Scientist: The surface this nanobody covers is a mostly helical face with adjoining loops, on a putative PilT domain protein from Candidatus Nitrososphaera gargensis.

The target sequence is: MTGNKIVIDASVIAKWYNNEALTDKALLVLQSFINGRIHLCAPEHLLYEVGNSIWKNKALSTADCMQAMNDLMEMDIEFTRLDPAMASKAMKLARDLSISYYDALYIQLSIDRHMTLLSADVKLISKARGNSNAMHLKDCQEQ

The starting nanobody is: QVQLQESGGGLVQPGGSLRLSCAASGTSGRPLVMGWYRQAPGKERELVASINILGVKSYAESVEGRFTISRDNVKNTLYLQMNSLKPEDTAMYYCRDLLRKSWGQGTQVTVSS

Predicted complex (target, then binder):
Amino acid sequence: MTGNKIVIDASVIAKWYNNEALTDKALLVLQSFINGRIHLCAPEHLLYEVGNSIWKNKALSTADCMQAMNDLMEMDIEFTRLDPAMASKAMKLARDLSISYYDALYIQLSIDRHMTLLSADVKLISKARGNSNAMHLKDCQEQ
Amino acid sequence: QVQLQESGGGLVQPGGSLRLSCAASGTSGRPLVMGWYRQAPGKERELVASINILGVKSYAESVEGRFTISRDNVKNTLYLQMNSLKPEDTAMYYCRDLLRKSWGQGTQVTVSS
């Protein structure tokens, strides 16, 4: 994923702060982002999902968790505020695909902006394929 | 803000080893993700290795197996152990706090006979 904007979800970003499967691949995505090779977009609710994931991480001190949220807010991730048109379309998508409204917002954003959705959530990727381009984190290559 | 100071560079023969250090200071919070970059003359800076606060590491293919990144979270110090050095490893090496986009001033590594 080089030179393009992509939609990213919390399953990828949370790995930046964790020791779990595919964290090494998530760190490569981070490198590409901070080097300007890719640009990251997300629905604004990403912040709440990552915040809750960081809060649950017992390996991090309270100070580390506070710093992680500050750092995330200072990054150049393009957050999309929910507007009426997107809200309506995402609701239809959520009902059509039998997924949560939160998950539908990621897919809907990727559709509306013609962007690839990058996620480590196999179920979300599966549901997105047929509506938009979607890539699992395991399939990312350093560029 | 955070201040990053690299050290440990120098002149070494091919096949030799060097250990780079990067001291992080001037901040109350620990850098959560750190990395080493290098820039050879006339080239763009490239990633060499990164490590997160929990010790998960990632390496560029060109250095995997030869370089080892590590960190001391108590001293807020980042290390790069470079073994089996080659002339193409000649570059200015930079430490970076990846999430806050901070750079150090760099330390020169020259691999030459």
């Amino acid at each position: 994923m080089t030179g393009n904007k992509i939609v990213i979800d919390a399953s990828v970003i949370a790995k930046w702060y964790n020791n779990e499967a595919l964290t090494d691949k998530a760190l490569l995505v981070l490198q590409s982002f901070i080097n300007g090779r890719i640009h990251l977009c997300a629905p604004e609710h990403l912040l709440y999902e990552v915040g809750n994931s960081i809060w649950k991480n017992k390996a991090l001190s309270t100070a580390d968790c506070m710093q992680a949220m500050n750092d995330l807010m200072e990054m150049d991730i393009e957050f999309t505020r929910l507007d009426p048109a997107m809200a309506s379309k995402a609701m239809k998508l959520a009902r059509d695909l039998s997924i949560s409204y939160y998950d539908a917002l990621y897919i809907q954003l990727s559709i509306d902006r013609h962007m690839t959705l990058l996620s480590a959530d196999v179920k979300l990727i599966s549901k997105a394929r047929g509506n938009s381009n979607a890539m699992h984190l395991k399939d990312c290559q350093e560029q | 803000q955070v201040q990053l100071q690299e050290s440990g560079g120098g002149l070494v023969q091919p096949g030799g080893s060097l250990r780079l250090s990067c001291a992080a200071s001037g901040t109350s919070g620990r850098p959560l993700v750190m990395g080493w970059y290098r820039q050879a003359p006339g080239k763009e800076r490239e990633l060499v290795a990164s490590i997160n606060i929990l010790g998960v590491k990632s390496y560029a293919e060109s250095v995997e197996g030869r370089f080892t990144i590590s960190r001391d979270n108590v001293k807020n110090t980042l290390y790069l152990q470079m073994n089996s050095l080659k002339p193409e490893d000649t570059a200015m090496y930079y430490c970076r706090d990846l999430l806050r986009k901070s750079w150090g001033q760099g330390t020169q590594v020259t691999v030459s006979s």

What is that surface like?

Colleague: It mixes hydrophobic side chains with amides and acids. All structures and outcomes here are computed, with no experiment behind them. Numbering runs sequentially along each chain, without an antibody scheme. Each round modifies the incumbent, the best design so far, and is compared with it.

Scientist: We begin with Leu32→Lys in the binder's CDR1. The leucine rests against target Tyr17, Asp64, Gln67 and Ala68. What happens?

Colleague: It comes out far behind in the prediction, with no reliable binding arrangement. Despite the nearby acid, a charge may be costly where leucine covers an aromatic ring and an alanine.

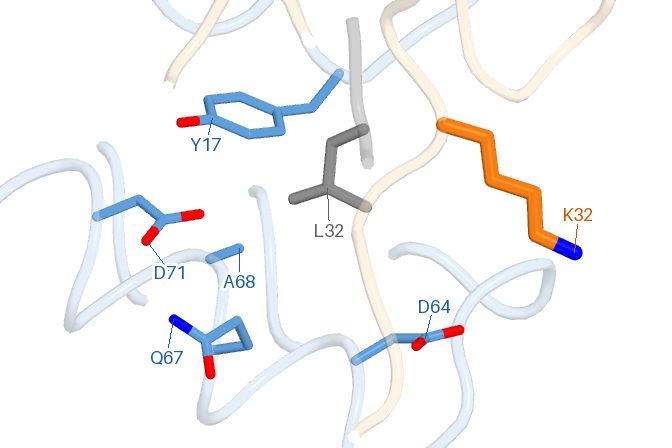
Leu32→Lys near target Tyr17, Asp64 and Ala68, with the old side chain gray, the new one orange and target residues blue. Dashes in these pictures mark polar contacts in a single prediction; the text follows the consensus of the predictions, so the two can differ.

Scientist: What about Leu54→Ala in CDR2, where leucine lies against the target's loop residues Asn18, Asn19 and Ala59?

Colleague: Predicted affinity increases, making this the incumbent. Alanine keeps Asn18 and Asn19 but lets go of Ala59. Binder Arg30 gains hydrogen bonds to target Asp64 and the Ala59 backbone, while binder Leu32 leaves Asp64. Less bulk probably lets the loops settle closer.

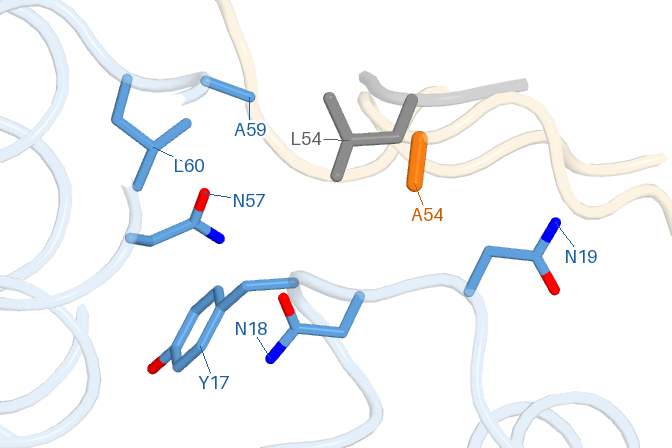
Leu54→Ala beside target Asn18, Asn19 and Ala59.

Scientist: Next, Gly29→Asp with Leu32→Asn, both in CDR1. The glycine grazes target Ala63, Asp64 and Gln67, and the leucine now contacts Tyr17 and Ala68.

Colleague: The pair is predicted to destabilize the complex severely, leaving no dependable model. Aspartate could repel target Asp64, and asparagine gives up hydrophobic packing, but their effects cannot be separated.

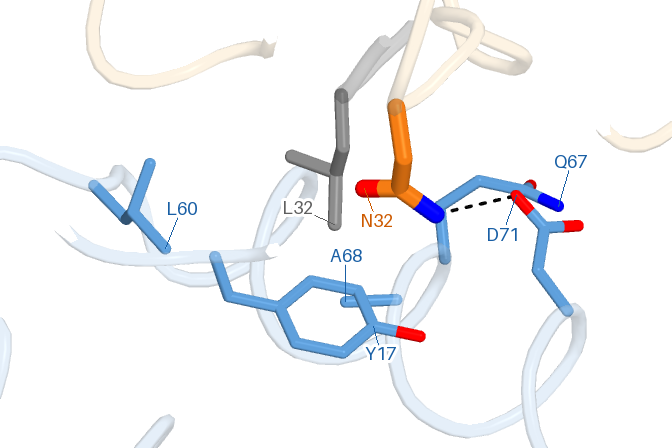
Leu32→Asn among target Tyr17, Leu60 and Ala68.

Scientist: And Leu32→Tyr alone, at that same contact with target Tyr17 and Ala68?

Colleague: The modelled interaction gets much weaker, again without a trustworthy placement. The ring may be too large. Together with the lysine result, this suggests a snug site suited to a medium-sized aliphatic side chain.

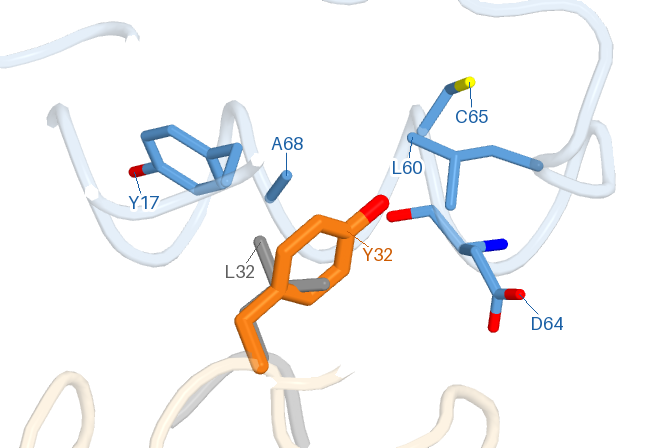
Leu32→Tyr near target Tyr17, Asp64 and Ala68.

Scientist: In CDR3, Arg100 leans on target Asp71 and forms a salt bridge with it. What does Arg100→Asn do?

Colleague: Predicted affinity is about the same, so arginine stays. Asparagine only brushes Asp71. Binder Thr27 picks up target Gln67, while binder Ser50 and Ser58 lose hydrogen bonds to Gln31. The salt bridge seems dispensable, perhaps because water competes for those charges.

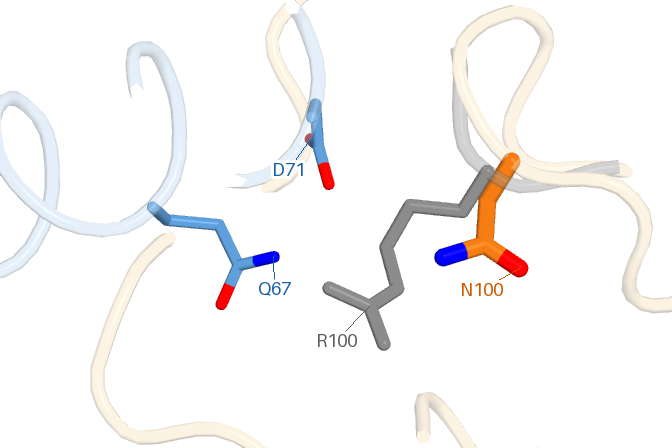
Arg100→Asn beside target Gln67 and Asp71.

Scientist: Now Arg30→Pro in CDR1. Arginine hydrogen-bonds to the backbone of target Ala59, and engages Asp64 through packing, a salt bridge and its own backbone.

Colleague: That falls far behind in the prediction, and no convincing complex emerges. Proline removes the charge and the backbone NH, and restricts the loop's shape. Any of these could be responsible.

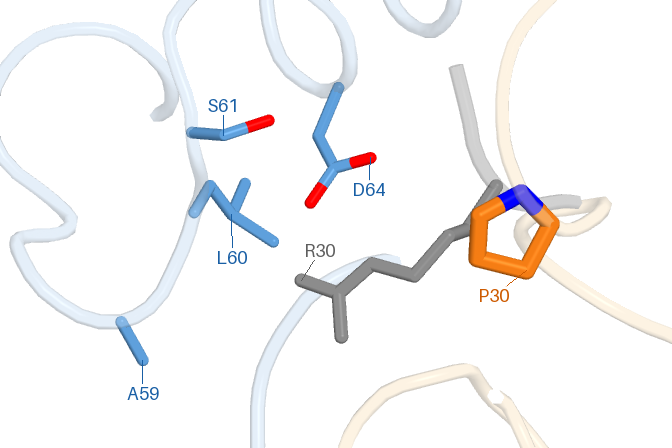
Arg30→Pro near target Ala59 and Asp64.

Scientist: How does Ser58→Leu fare in CDR2? The serine hydrogen-bonds to target Gln31.

Colleague: It is predicted to stabilize the complex and is carried forward. Leucine lies along a target helix, against Asp24, Leu27 and Leu28. Covering those leucines is probably worth more than the lost hydrogen bond.

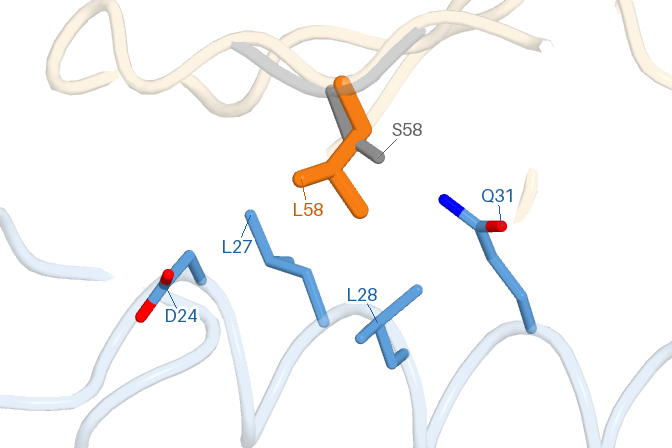
Ser58→Leu alongside target Asp24, Leu27, Leu28 and Gln31.

Scientist: Then Leu99→Ile in CDR3, where leucine nestles against target Leu30, Asp71 and Met75?

Colleague: The prediction puts them about level, and leucine remains. Isoleucine reaches the same partners. Other contacts shuffle: binder Arg100 gains a salt bridge to target Glu74, for example, while binder Val33 loses target Leu27 and Leu30. This largely hydrophobic spot appears to accept either shape.

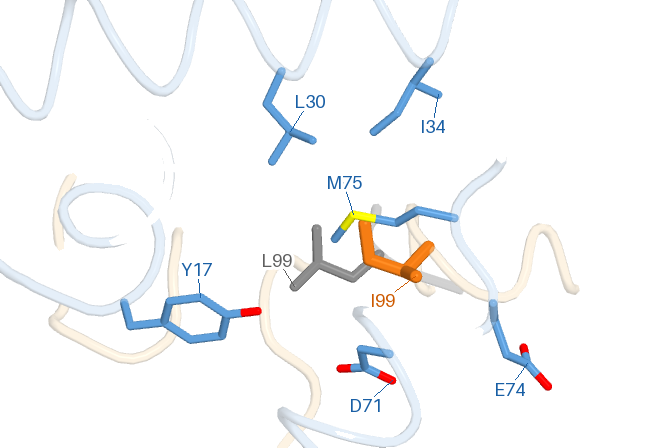
Leu99→Ile among target Leu30, Asp71 and Met75.

Scientist: Binder Ala54 sits against target Asn18 and Asn19. What about Ala54→Asn?

Colleague: Predicted affinity decreases, so alanine is kept. Asparagine meets the same residues without adding a hydrogen bond. Binder Asn52 loses target Leu27, and binder Leu99 gains Trp16. Since both leucine and asparagine trail alanine, size is the likely problem.

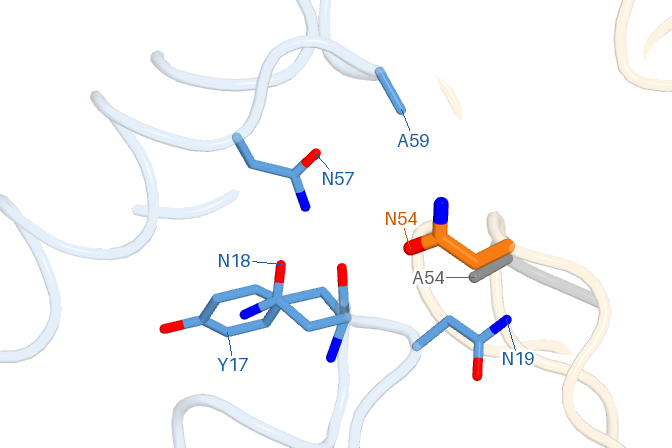
Ala54→Asn beside target Asn18 and Asn19.

Scientist: Next comes Gly29→Tyr with Val56→Gly. The glycine skims target Ala63, Asp64 and Gln67, and the valine, in CDR2, presses on Asn19, Thr23 and Leu27.

Colleague: The modelled interaction gets much stronger, and both mutations join the incumbent. Tyrosine rests on Ala63 and Gln67, while Gly56 hardly meets valine's former partners. Binder Asn52 trades target Leu27 for packing on Trp16 and a hydrogen bond to the Lys15 backbone. Framework Tyr37 hydrogen-bonds to target Gln31. Added coverage in CDR1 and relieved crowding in CDR2 are both plausible, and neither mutation can take the credit alone.

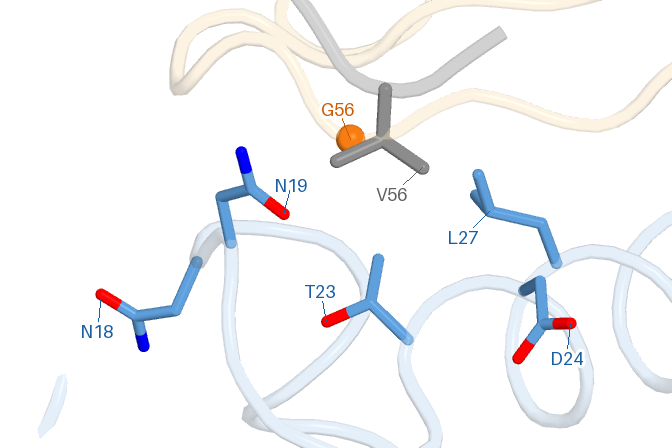
Val56→Gly near target Asn19, Thr23 and Leu27.

Scientist: What of Leu58→Phe, with the binder's leucine now covering target Leu27 and Leu28?

Colleague: Predicted affinity hardly moves, and Leu58 stays. Phenylalanine covers the same leucines, so hydrophobic character seems to matter more than exact shape.

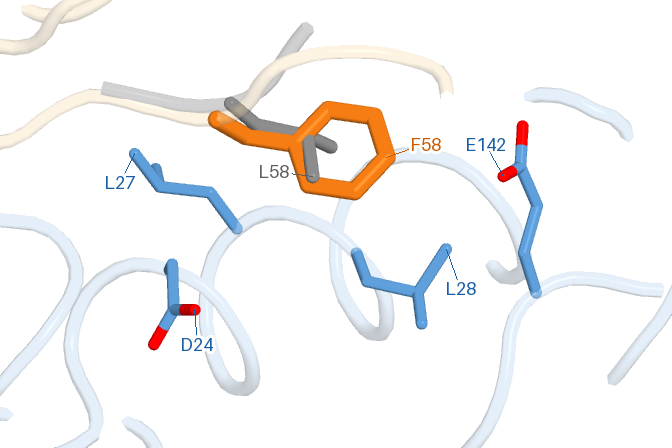
Leu58→Phe against target Leu27 and Leu28.

Scientist: Gly55 in CDR2 makes only glancing contact with target Asn19. What follows from Gly55→Asn?

Colleague: The modelled interaction is essentially unchanged, so glycine is retained. The backbones of binder Asn55 and Ala54 now hydrogen-bond to Asn19. Those bonds may merely replace ones made with water.

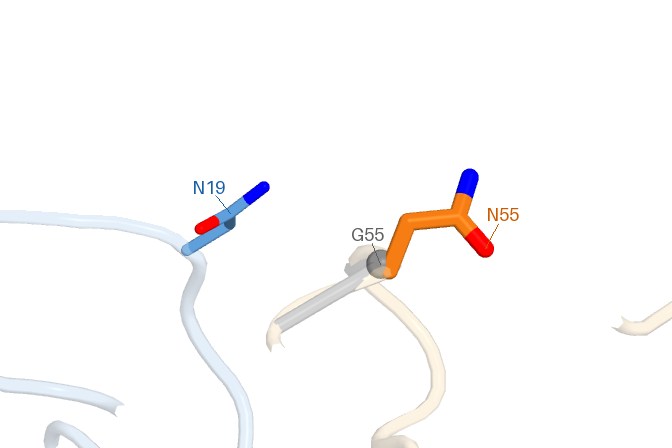
Gly55→Asn next to target Asn19.

Scientist: And Val33→Phe in CDR1, where valine touches target Leu30?

Colleague: It comes out roughly even in the prediction and is not adopted. The ring spans target Trp16, Tyr17, Leu27 and Leu30. However, binder Tyr29 loses target Ala63, and binder Arg30 loses its backbone-mediated hydrogen bonds to Ala59 and Asp64. A shift in CDR1 may offset the wider packing.

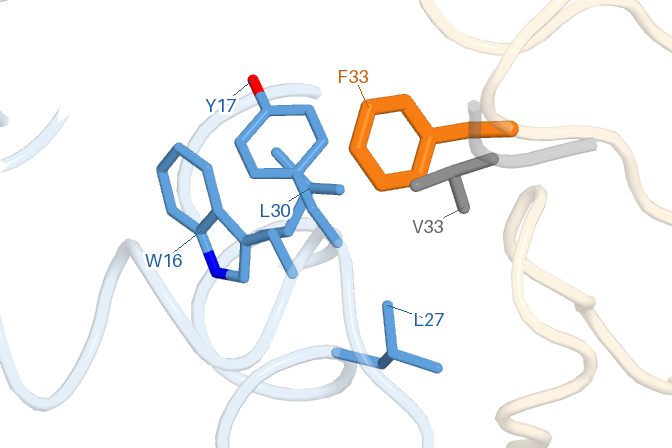
Val33→Phe among target Trp16, Tyr17, Leu27 and Leu30.

Scientist: Binder Tyr29 lies on target Ala63 and Gln67. How does Tyr29→Phe compare?

Colleague: No real change in affinity is predicted, so tyrosine stays. Phenylalanine holds Gln67 but not Ala63. Binder Arg30 loses the same hydrogen bonds as in the previous round, and binder Arg100 gains one to Gln67. The hydroxyl appears unnecessary.

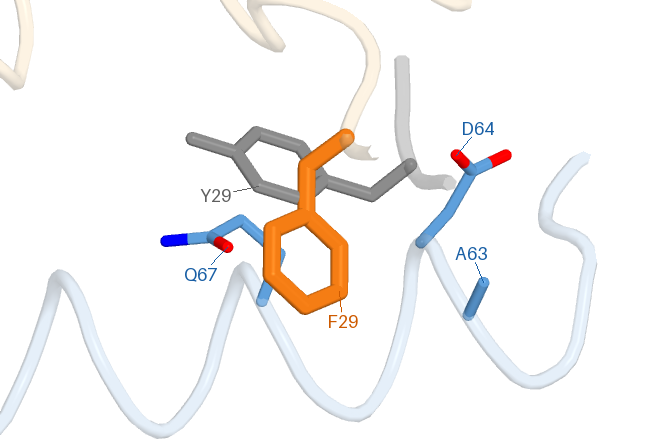
Tyr29→Phe near target Ala63 and Gln67.

Scientist: Now Gly56→Leu with Arg96→Phe. The glycine is just within reach of target Asn19, Thr23 and Leu27, and the arginine, in CDR3, grazes Ile34.

Colleague: Predicted affinity drops sharply, and neither is kept. Leucine contacts those residues plus Asp24, while phenylalanine finds no lasting partner. Packing rearranges elsewhere, with binder Tyr29, Leu32 and Val33 losing target Ala63, Ala68 and Leu30, respectively. Bulk at 56 may push the binder out of position, though losing the arginine could matter as well.

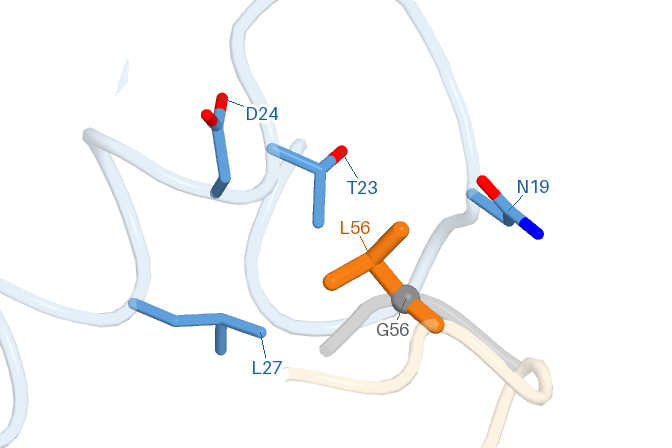
Gly56→Leu beside target Asn19, Thr23, Asp24 and Leu27.

Scientist: What about Tyr29→Gln, replacing the binder's ring over target Ala63 and Gln67?

Colleague: The complex is predicted to be about as stable, and the incumbent stands. Glutamine keeps the Gln67 contact, which binder Leu32 now shares, while binder Arg30 again sheds its hydrogen bonds to Ala59 and Asp64. Apparently position 29 need not be aromatic.

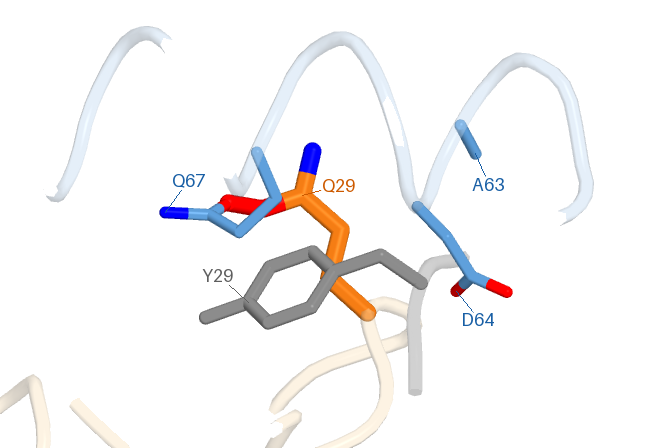
Tyr29→Gln near target Ala63 and Gln67.

Scientist: And Ala54→Gly, removing the binder's methyl group from against target Asn18 and Asn19?

Colleague: The prediction is close to a tie, so alanine stays. Glycine only brushes target Tyr17 and Asn19. That fits the idea that being small matters more here than the methyl's own contacts.

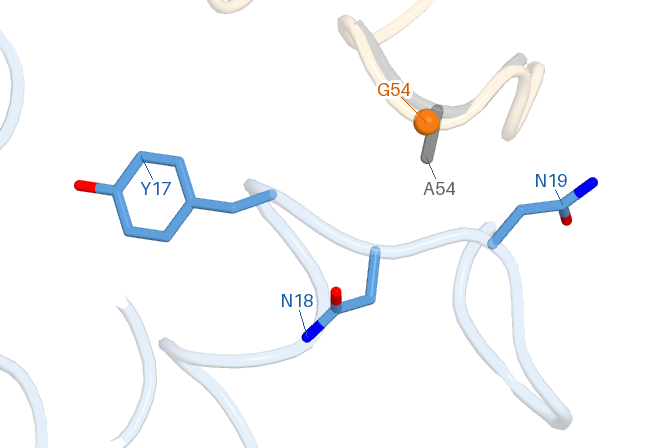
Ala54→Gly near target Tyr17, Asn18 and Asn19.

Scientist: Which design is best overall?

Colleague: The one carrying Gly29→Tyr, Leu54→Ala, Val56→Gly and Ser58→Leu. It comes out far ahead of the start in the prediction, with a confidently modelled interface.

Its sequence is: QVQLQESGGGLVQPGGSLRLSCAASGTSYRPLVMGWYRQAPGKERELVASINIAGGKLYAESVEGRFTISRDNVKNTLYLQMNSLKPEDTAMYYCRDLLRKSWGQGTQVTVSS

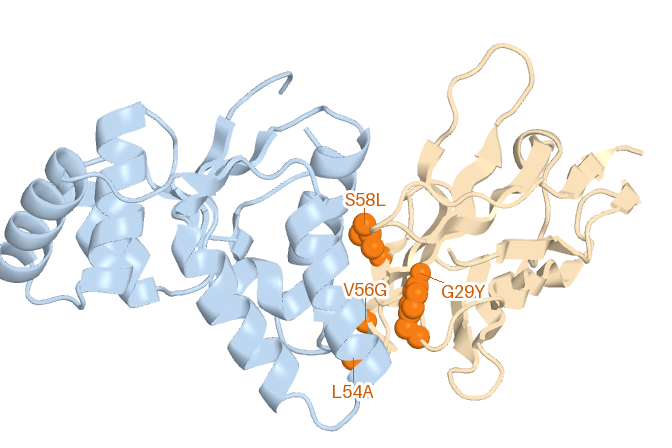
The whole final complex, with the target pale blue, the binder pale orange and side chains that differ from the start as orange spheres.

Scientist: So what does this target want from a binder?

Colleague: The predictions favor hydrophobic packing on its helices: binder Leu32 against target Tyr17 and Ala68, leucine or phenylalanine at 58 over target Leu27 and Leu28, and leucine or isoleucine at 99 against target Leu30 and Met75. Binder position 33 accepts valine or phenylalanine.

Near target Asn18 and Asn19, they favor a compact CDR2, with alanine or glycine at 54. Glycine at 56 is favored together with tyrosine at 29, where phenylalanine or glutamine also serves against target Gln67.

Among polar contacts, they favor keeping binder Arg30 by target Asp64, though only proline tests it, while Arg100's charge looks optional. Binder Asn52 and Tyr37 hydrogen-bond to the target's backbone and Gln31, respectively, but their importance is untested.

The predictions argue against lysine or tyrosine at binder position 32, proline at 30, and leucine or asparagine at 54. They also disfavor Asp29 with Asn32, and Leu56 with Phe96. Extra contacts alone do not reliably raise predicted affinity, so each side chain should suit the space and chemistry it faces.